UbiT nanobody: side-chain replacements at the binding face

The target is UbiT, an accessory factor for making ubiquinone without oxygen, from an unclassified Pseudoalteromonas. The sequence used here may be one domain of the protein.

Target sequence: MKNYLESSIKNGLAILPIMGSKLLAAMPNVVQKAPLQQVLNYVFREELGTGELEFLAGRILKLEVTDLHHCWYIGLIQGSLKIIEGPHFDVEFKGQLNDFIRLSAGRADPDQLFFNRRLAIAGDTELGLEIKSCLENLDPQNLPKPLHWLSQSHCNLLEKYGFDL

The binder is a nanobody, a single antibody domain that reaches its target mainly through three loops, CDR1 to CDR3. Its residues are numbered straight along the chain, not by an antibody scheme.

Starting nanobody: QVQLQESGGGLVQAGSSLRLACAATGSILRVDTMGWYRQAPGKQRGMVAIIKENGRTKYADSVKGRFTISRDNAKNTVYLQMNSLKPEDTATYYCHALVIVRRGGIFVLDPYWGQGTQVTVSS

Predicted structure:
Amino acid sequence: MKNYLESSIKNGLAILPIMGSKLLAAMPNVVQKAPLQQVLNYVFREELGTGELEFLAGRILKLEVTDLHHCWYIGLIQGSLKIIEGPHFDVEFKGQLNDFIRLSAGRADPDQLFFNRRLAIAGDTELGLEIKSCLENLDPQNLPKPLHWLSQSHCNLLEKYGFDL
Amino acid sequence: QVQLQESGGGLVQAGSSLRLACAATGSILRVDTMGWYRQAPGKQRGMVAIIKENGRTKYADSVKGRFTISRDNAKNTVYLQMNSLKPEDTATYYCHALVIVRRGGIFVLDPYWGQGTQVTVSS
């Protein structure tokens, strides 16, 4: 029955961040950090090659995903993005899982998310604006193709079942 | 702290022009994005136009070619020139801005709204 399937999909989407939070809490740091680090370097490969991310050299971005109850500390070391240890950071970038997915998929306007207090930047304001500019220029085609397809499919489900802005 | 003050609304006939202005004042480090939103009775608030600090603009499809947004960064002021007004443009127009402010010893990028200015276009 379509109604039972639709209800199951809505329920699965609603609990995804909770399940993700529990999974991250159970994982060793090495297992969770390496894939994220590889994806970040792939996504930003053009910007790394042109030096557009050099504003991050010697600085630390804290990325907090609030509904996962988890954060990562990101630096630029020897020309590549690295997940490093906290708690020190220069700028904090904060939001919810599905909004980060929408941004990576090209399905959300960063300005609208800031306007609605869905995204936040605090700390070093000049560094924060550089990060905002990178988000605004993010090309969803820079995702690895399986992740691009998954992010588009996930956003399609979010929009269909009323989890959209 | 930070206040957005709109001006320039009013009652006009269809085909007329209006110019809205909005100044951001207070304890402001920097104004990033400024813009205009509007809300007609019974409808949701929707984007009309935004302008970034570097001058890049974005418009709603319903106003392209008729409305022009501009800003004076020295005055932290955004303007909306509204030409060829239609009755469908009748709404409360809200100024909106992303502003860097100092809060509790740190700097944050926060959204602010004006109180709104009424634009009424009679047929």

Everything said here about structure or binding, including which variant ranks above another, comes from computation; no experiment stands behind it.

In the starting model, the nanobody sits on a target surface made of helices and a neighboring strand with its loop. CDR1 and CDR2 face a charged patch. Binder Asp32 forms a salt bridge with target Lys132 but also lies near the acidic Asp111 and Glu136. Thr33 hydrogen-bonds to Asp111, Arg30 rests on Leu129, Lys52 bridges to Asp111 and Glu136, and Lys58 pairs with Asp109. The long CDR3 covers the greasier part: Leu98 lies on Phe114, His96 on Phe115, and Ile100 against Thr125 and Leu129. Farther along, Phe107 and Leu109 hydrogen-bond backbone to backbone with target Gly123 and Ile121, Val108 touches Ala122, and Asp110 and Pro111 meet Arg117. Framework Tyr37 hydrogen-bonds to Gln112. Each variant below is built on the current template, the highest-ranked design up to that point.

The first variant carries L98M, in CDR3. Leu98 sits against target Phe114, one greasy side chain on another. The variant ranks far worse, and the template stays. The model no longer places the two chains together with confidence, so no contacts can be read for Met98. Methionine is also hydrophobic, but it is longer and more flexible, and probably fills the same space less neatly.

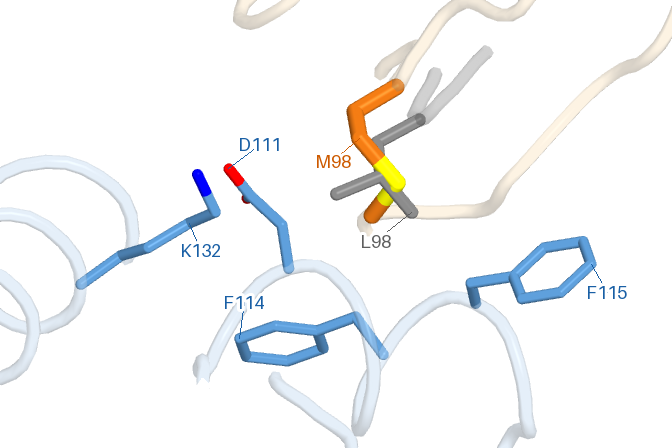
Close-up of L98M with target residues Asp111, Phe114, Phe115 and Lys132; the old side chain is gray, the new one orange and the target's residues blue. Here and below, any dashes link polar atoms that lie close in one sampled model; some don't hold up in repeat predictions, and the text doesn't count them.

Next comes L109P, near the far end of CDR3. Leu109 touches target Phe114 and Lys132 with its side chain, while its backbone hydrogen-bonds to the backbone of Ile121. This variant also ranks far worse, so the template is unchanged. Again the predicted complex is too uncertain to give contacts. Proline lacks a backbone N–H and stiffens the chain, which likely upsets the pairing with the target strand.

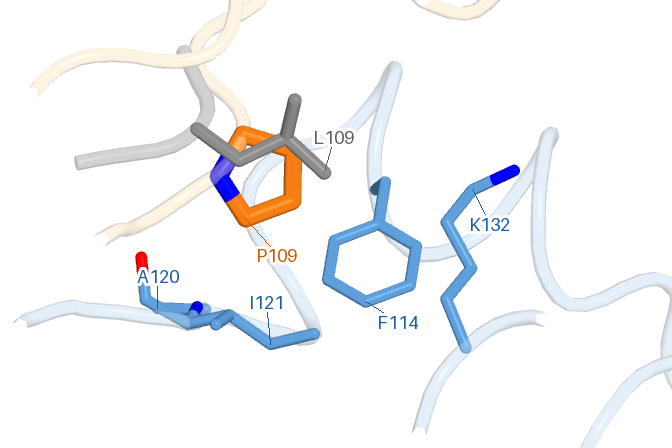
Close-up of L109P, laid onto the earlier design's pose, with target residues Phe114, Ala120, Ile121 and Lys132.

T33L changes a CDR1 residue that both hydrogen-bonds to target Asp111 and lies against it. The variant ranks worse and is set aside. Leu33 still touches Asp111 but has no hydrogen bond to it, and neighboring Asp32 loses its packing against Lys132. The likely cost is the swap of a polar side chain for a greasy one beside a charged residue.

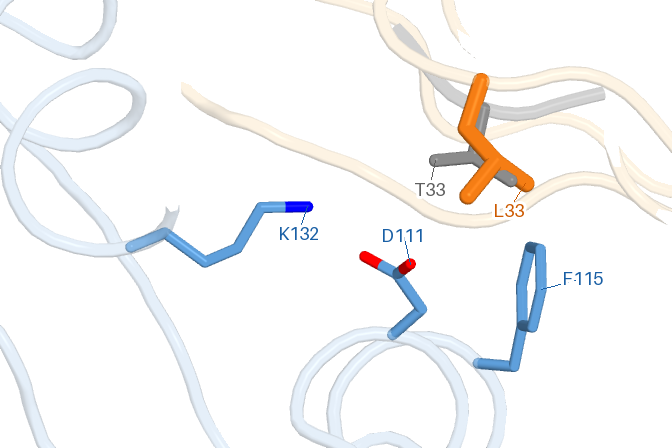
Close-up of T33L with target residues Asp111, Phe115 and Lys132.

The next variant joins two replacements, L29Y/I106V. Leu29, in CDR1, has no steady contact with the target; Ile106, in CDR3, only grazes Ala122. The pair ranks better and becomes the new template. Tyr29 makes slight contact with target Glu126, and Val106 now sits properly against Ala122. Leu109 gains contact with Ile121, though both it and Asp32 lose packing on Lys132. The smaller valine may fit closer to the strand, but the two replacements arrive together and their shares cannot be separated.

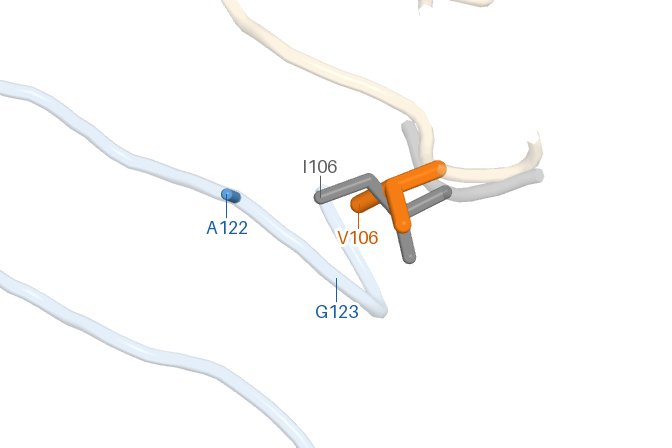
Close-up of I106V with target residues Ala122 and Gly123.

K52R swaps one positive side chain for another in CDR2. Lys52 bridges to target Asp111 and Glu136, with the like-charged Lys132 nearby. The variant ranks level with the template, which is kept. Arg52 holds both salt bridges, adds one to Asp109 and lies along Glu136, yet remains close to Lys132. Since the charge is the same, the extra contacts seem to bring no clear predicted gain.

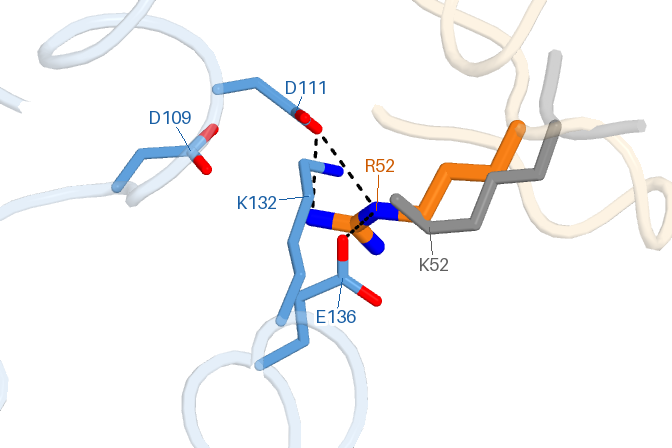
Close-up of K52R with target residues Asp109, Asp111, Lys132 and Glu136.

D32L/P111Y alters both ends of the binding face. In the template, CDR1's Asp32 bridges to target Lys132 and touches Leu129, with Asp111 close by; CDR3's Pro111 lies against Phe114, Phe115 and Arg117. The variant ranks far worse and goes no further. No trustworthy arrangement of the complex emerges, so neither new residue can be assigned contacts. Leucine cannot pair with Lys132, which probably hurts, but the effect of the much larger Tyr111 is not isolated.

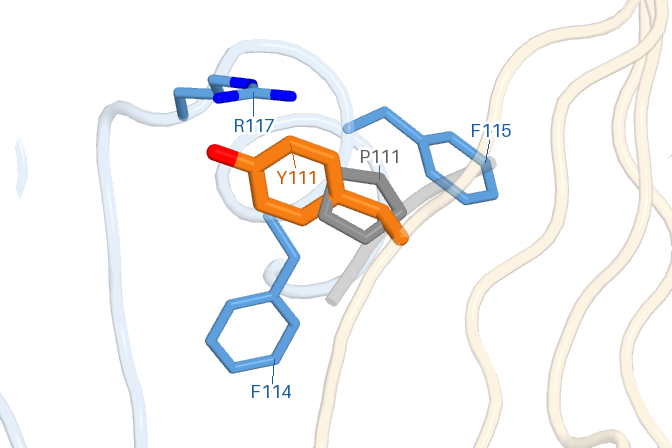
Close-up of P111Y with target residues Phe114, Phe115 and Arg117.

R30V/D32M removes two charges from CDR1. Arg30 now bridges to target Glu126 and rests on Leu129, while Asp32 keeps its salt bridge with Lys132. The result ranks far worse, leaving the template in place. The pose is lost once more, along with any view of the new contacts. Neither valine nor methionine can form a salt bridge, so the loss of charge pairing is a plausible cause, though not one that can be pinned on either position.

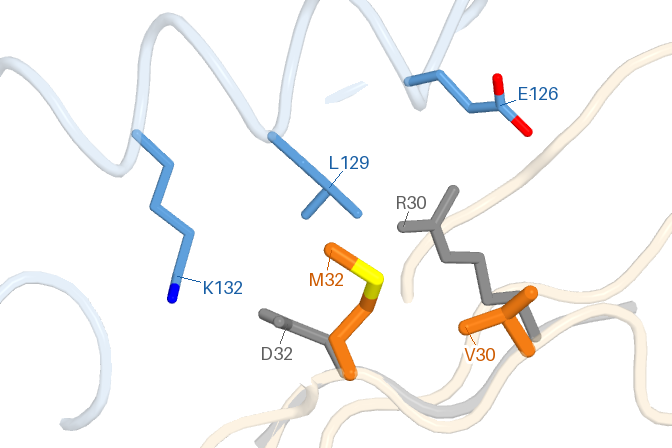
Close-up of D32M and R30V, laid onto the earlier design's pose, with target residues Glu126, Leu129 and Lys132.

L98S/I100V trims two hydrophobic residues in CDR3. Leu98 now reaches target Asp111, Phe114 and Phe115, and Ile100 sits against Thr125 and Leu129. The variant ranks far worse and is dropped. The model gives no dependable placement from which to read contacts. Serine is small and polar, a poor match for two phenylalanines, while valine is only slightly smaller than isoleucine; serine may therefore do more of the harm, but the pair does not prove it.

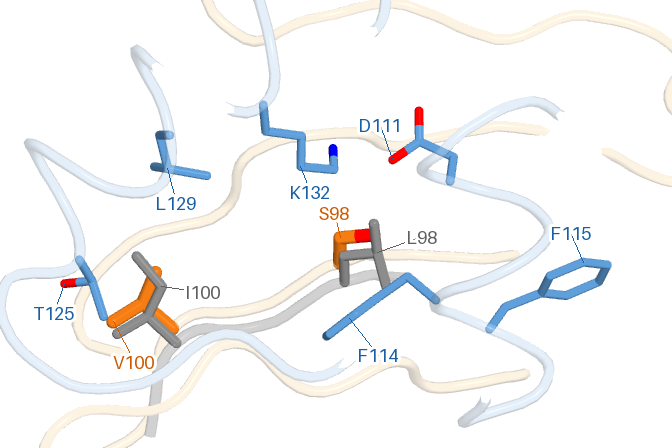
Close-up of L98S and I100V with target residues Asp111, Phe114, Phe115, Thr125, Leu129 and Lys132.

R30K/F107G pairs a mild replacement with a drastic one. Arg30 has its salt bridge to target Glu126 and its contact with Leu129; in CDR3, Phe107 lies on Thr125 and hydrogen-bonds through its backbone to that of Gly123. The variant ranks better and is carried forward. Lys30 keeps Leu129 but not the salt bridge, and Gly107 keeps the backbone hydrogen bond without any side chain. Val108 also lets go of Ala122. Fewer contacts do not explain a better rank; perhaps the bulky Phe107 is simply not needed, but the two effects are not separated.

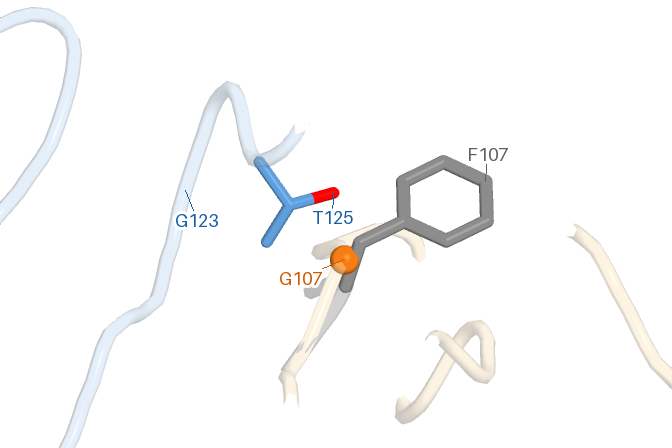
Close-up of F107G with target residues Gly123 and Thr125.

D32T/P111A revisits two positions with small side chains. Asp32 still bridges to target Lys132 and touches Leu129, and Pro111 lies on Phe115 and Arg117. The variant ranks far worse, so the template stands. Thr32 merely brushes Leu129. Ala111 keeps Phe115 and hydrogen-bonds to Arg117 through its own backbone, while Val106 loses Ala122. With position 111 still engaged, the missing charge at 32 is the likelier problem, though the pairing leaves some doubt.

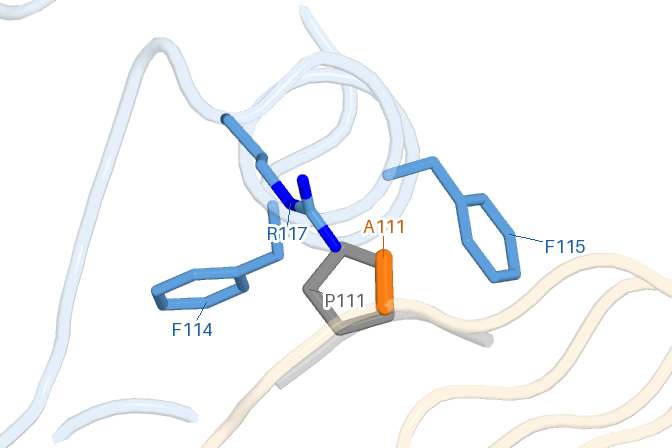
Close-up of P111A with target residues Phe114, Phe115 and Arg117.

T33I/G107E combines a greasy residue in CDR1 with an acidic one in CDR3. Thr33 hydrogen-bonds to target Asp111 and touches it; Gly107 has only its backbone link to Gly123. The variant ranks worse and is not kept. Ile33 retains the contact with Asp111 without the hydrogen bond. Glu107 keeps the backbone link and adds hydrogen bonds to both the side chain and the backbone of Thr125. Elsewhere, Lys52 loses its packing on Glu136 and Val106 its contact with Ala122. The lost polar contact at 33 may outweigh the new ones at 107, but that remains a guess.

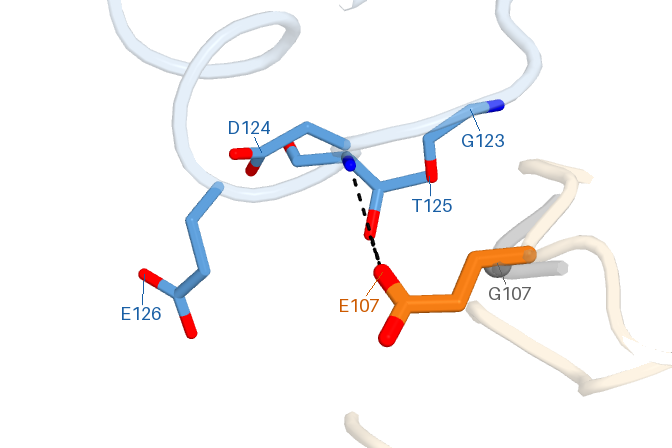
Close-up of G107E with target residues Gly123, Asp124, Thr125 and Glu126.

T33Q tests a longer polar side chain at the same CDR1 position, where Thr33 both hydrogen-bonds to target Asp111 and lies against it. The variant ranks far worse, and the template holds. Gln33 keeps the hydrogen bond but now rests on Phe115. Around it, Leu98 loses Asp111 and Lys52 loses its packing on Glu136, even as Pro111 gains a backbone hydrogen bond to Arg117. A hydrogen bond alone is evidently not enough in the model; glutamine's extra size probably disturbs its neighbors.

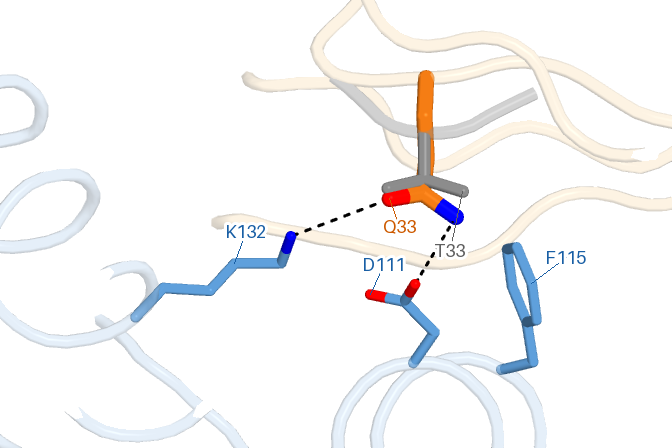
Close-up of T33Q with target residues Asp111, Phe115 and Lys132.

D32R reverses a charge in CDR1. Asp32 bridges to target Lys132 and touches Leu129, with the acidic Asp111 nearby. The variant ranks far worse and is discarded. The two chains find no reliable predicted arrangement. Arginine would put a positive charge where the template pairs a negative one with Lys132, so repulsion is the likely reason, despite the acidic residues close at hand.

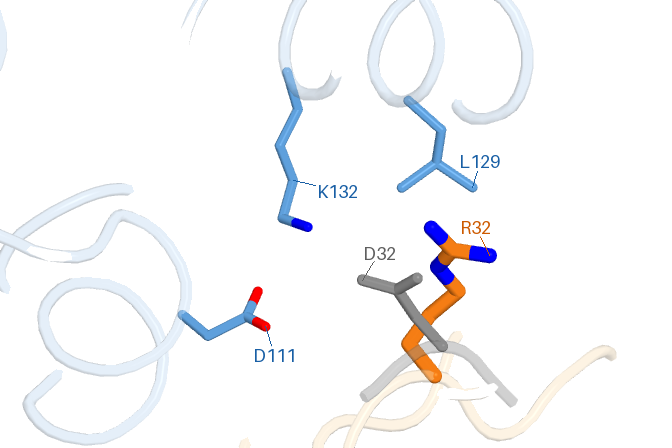
Close-up of D32R with target residues Asp111, Leu129 and Lys132.

E53R also reverses a charge, this time in CDR2, where Glu53 has no steady contact with the target. The variant ranks better and becomes the template. Arg53 makes no steady contact either; the only listed change is that Lys52 no longer lies close to Lys132. Contacts therefore do not account for the gain. A positive charge may suit the generally acidic surroundings of Asp109, Asp111 and Glu136 from a distance.

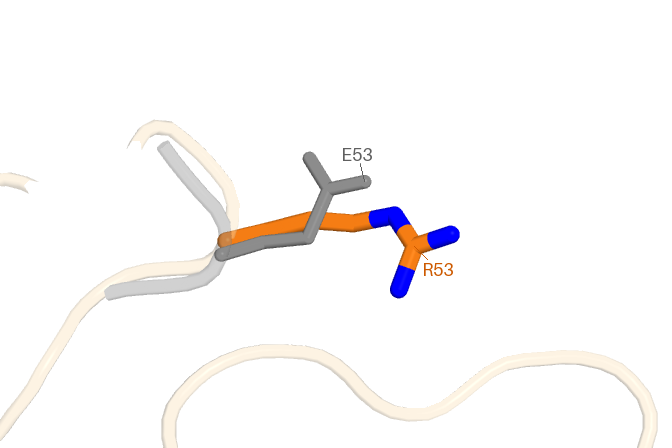
Close-up of E53R, with no target residue near enough to be drawn.

Y29L restores leucine at a CDR1 position where Tyr29 now hydrogen-bonds to target Glu126. The variant ranks better and replaces the template. Leu29 only skims Thr125, and Val106 loses Ala122. The contacts lost do not explain the improvement; they suggest only that the tyrosine hydrogen bond is of little predicted value here.

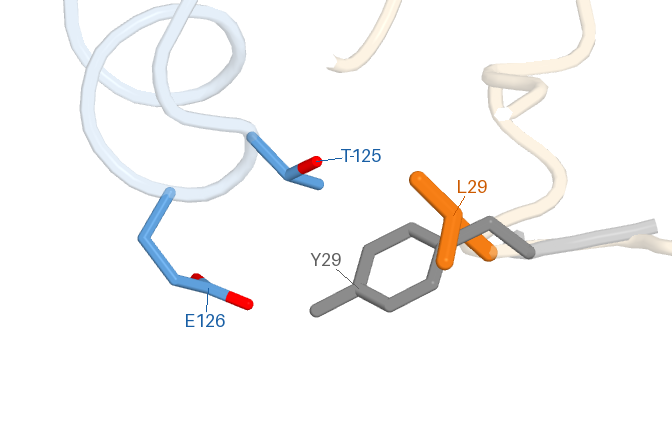
Close-up of Y29L with target residues Thr125 and Glu126.

L98M is tried again, now on the updated template, where Leu98 touches target Asp111, Phe114 and Phe115. It ranks far worse, and the template remains. This time contacts can be read: Met98 keeps Phe114 but loses Asp111 and Phe115, while Thr33 gains a hydrogen bond to Lys132. Methionine's longer, unbranched chain apparently covers this spot less well than leucine.

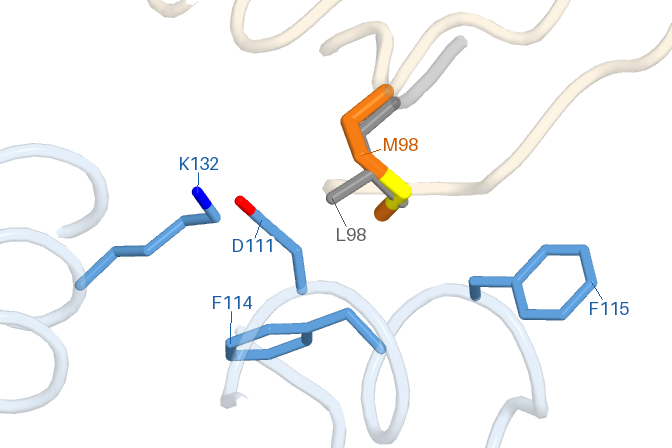
Close-up of L98M on the updated template with target residues Asp111, Phe114, Phe115 and Lys132.

L98F puts an aromatic ring at that same CDR3 position, in place of the leucine that meets Asp111, Phe114 and Phe115. It ranks far worse and is not adopted. Phe98 touches all three of the same target residues, and Arg53 gains contact with Leu129, but Tyr37 loses its hydrogen bond to Gln112. The larger ring may push its surroundings out of place, so matching contacts do not guarantee an equal fit.

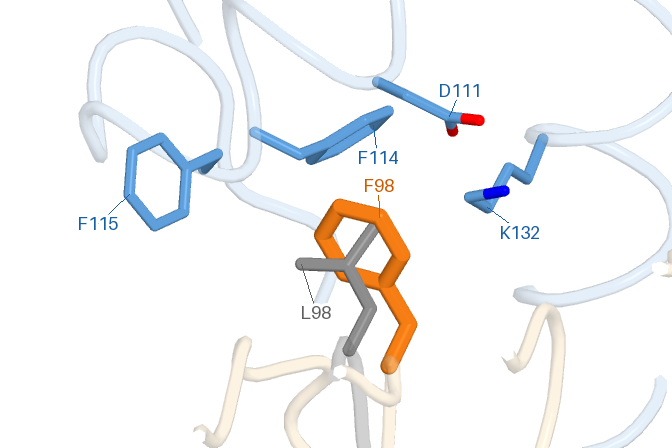
Close-up of L98F with target residues Asp111, Phe114, Phe115 and Lys132.

L29I/D32E makes two conservative replacements in CDR1. Leu29 just skims target Thr125; Asp32 bridges to Lys132 and lies against it, near Asp111 and Glu136. The variant ranks worse, and the template is retained. Ile29 has no steady contact. Glu32 keeps the salt bridge and touches Leu129, but Lys30 loses Leu129. Tyr37 gains Phe115, Val108 gains Ala122, and Lys52 again comes near Lys132. The longer acid may sit less comfortably here, though the change at 29 clouds the reading.

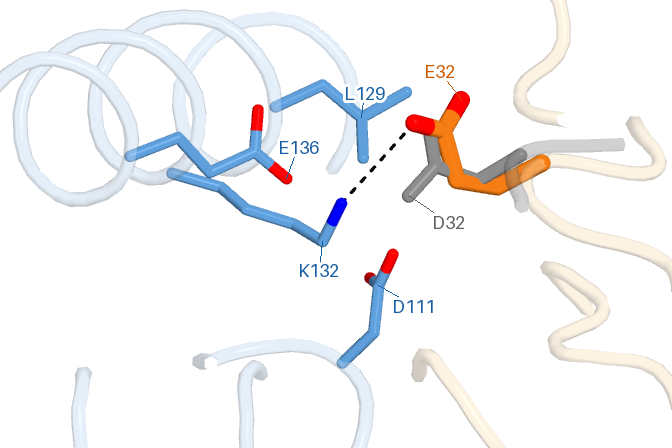
Close-up of D32E with target residues Asp111, Leu129, Lys132 and Glu136.

The overall best is therefore the template from Y29L. It differs from the start by R30K, E53R, I106V and F107G, with leucine back at position 29. It ranks far better than the start, and its interface is predicted with confidence.

Final nanobody: QVQLQESGGGLVQAGSSLRLACAATGSILKVDTMGWYRQAPGKQRGMVAIIKRNGRTKYADSVKGRFTISRDNAKNTVYLQMNSLKPEDTATYYCHALVIVRRGGVGVLDPYWGQGTQVTVSS

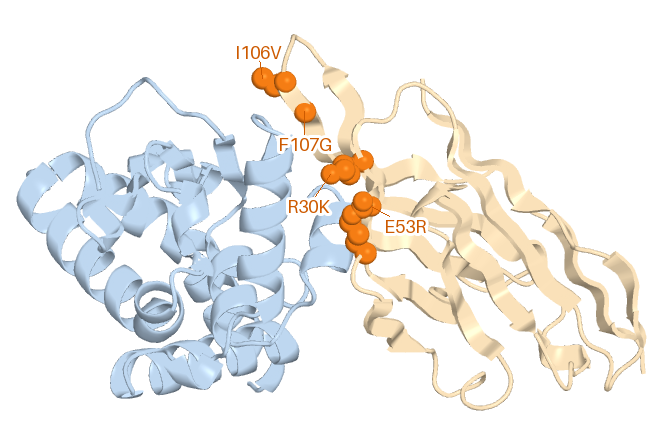
The whole final complex, with the target pale blue, the binder pale orange and the side chains that differ from the start shown as orange spheres.

What does this target want from a binder? The predictions favor a compact hydrophobic residue at 98, facing Phe114 and Phe115. Leucine outranks methionine and phenylalanine there, and serine also does badly, though only alongside I100V. At 32 they favor a short acid for Lys132: arginine fails alone, neutral residues fail in pairs, and glutamate ranks worse in company with L29I. At 33 they favor a small polar residue beside Asp111. Leucine loses the hydrogen bond, glutamine keeps it but is larger, and isoleucine ranks worse together with G107E.

Along the strand, leucine at 109 should stay, and proline should be avoided. Glycine at 107 and valine at 106 belong to the best design, but each arrived with a partner, so their own worth is uncertain. Positive charge suits the acidic side of the site: lysine and arginine rank alike at 52, and arginine is favored over glutamate at 53 even without contact. Lysine at 30 is acceptable, though its separate effect is unknown. Position 29 touches little, and leucine is favored over tyrosine in the later template.

Some questions stay open. Ile100 and Pro111 both lie against the target, but were changed only together with more sensitive positions, so keeping them is the cautious choice. Tyr37 and His96 also make contact and were never varied. The broader lesson is to judge size, charge and neighboring residues together, because a longer list of contacts does not reliably bring a better predicted rank.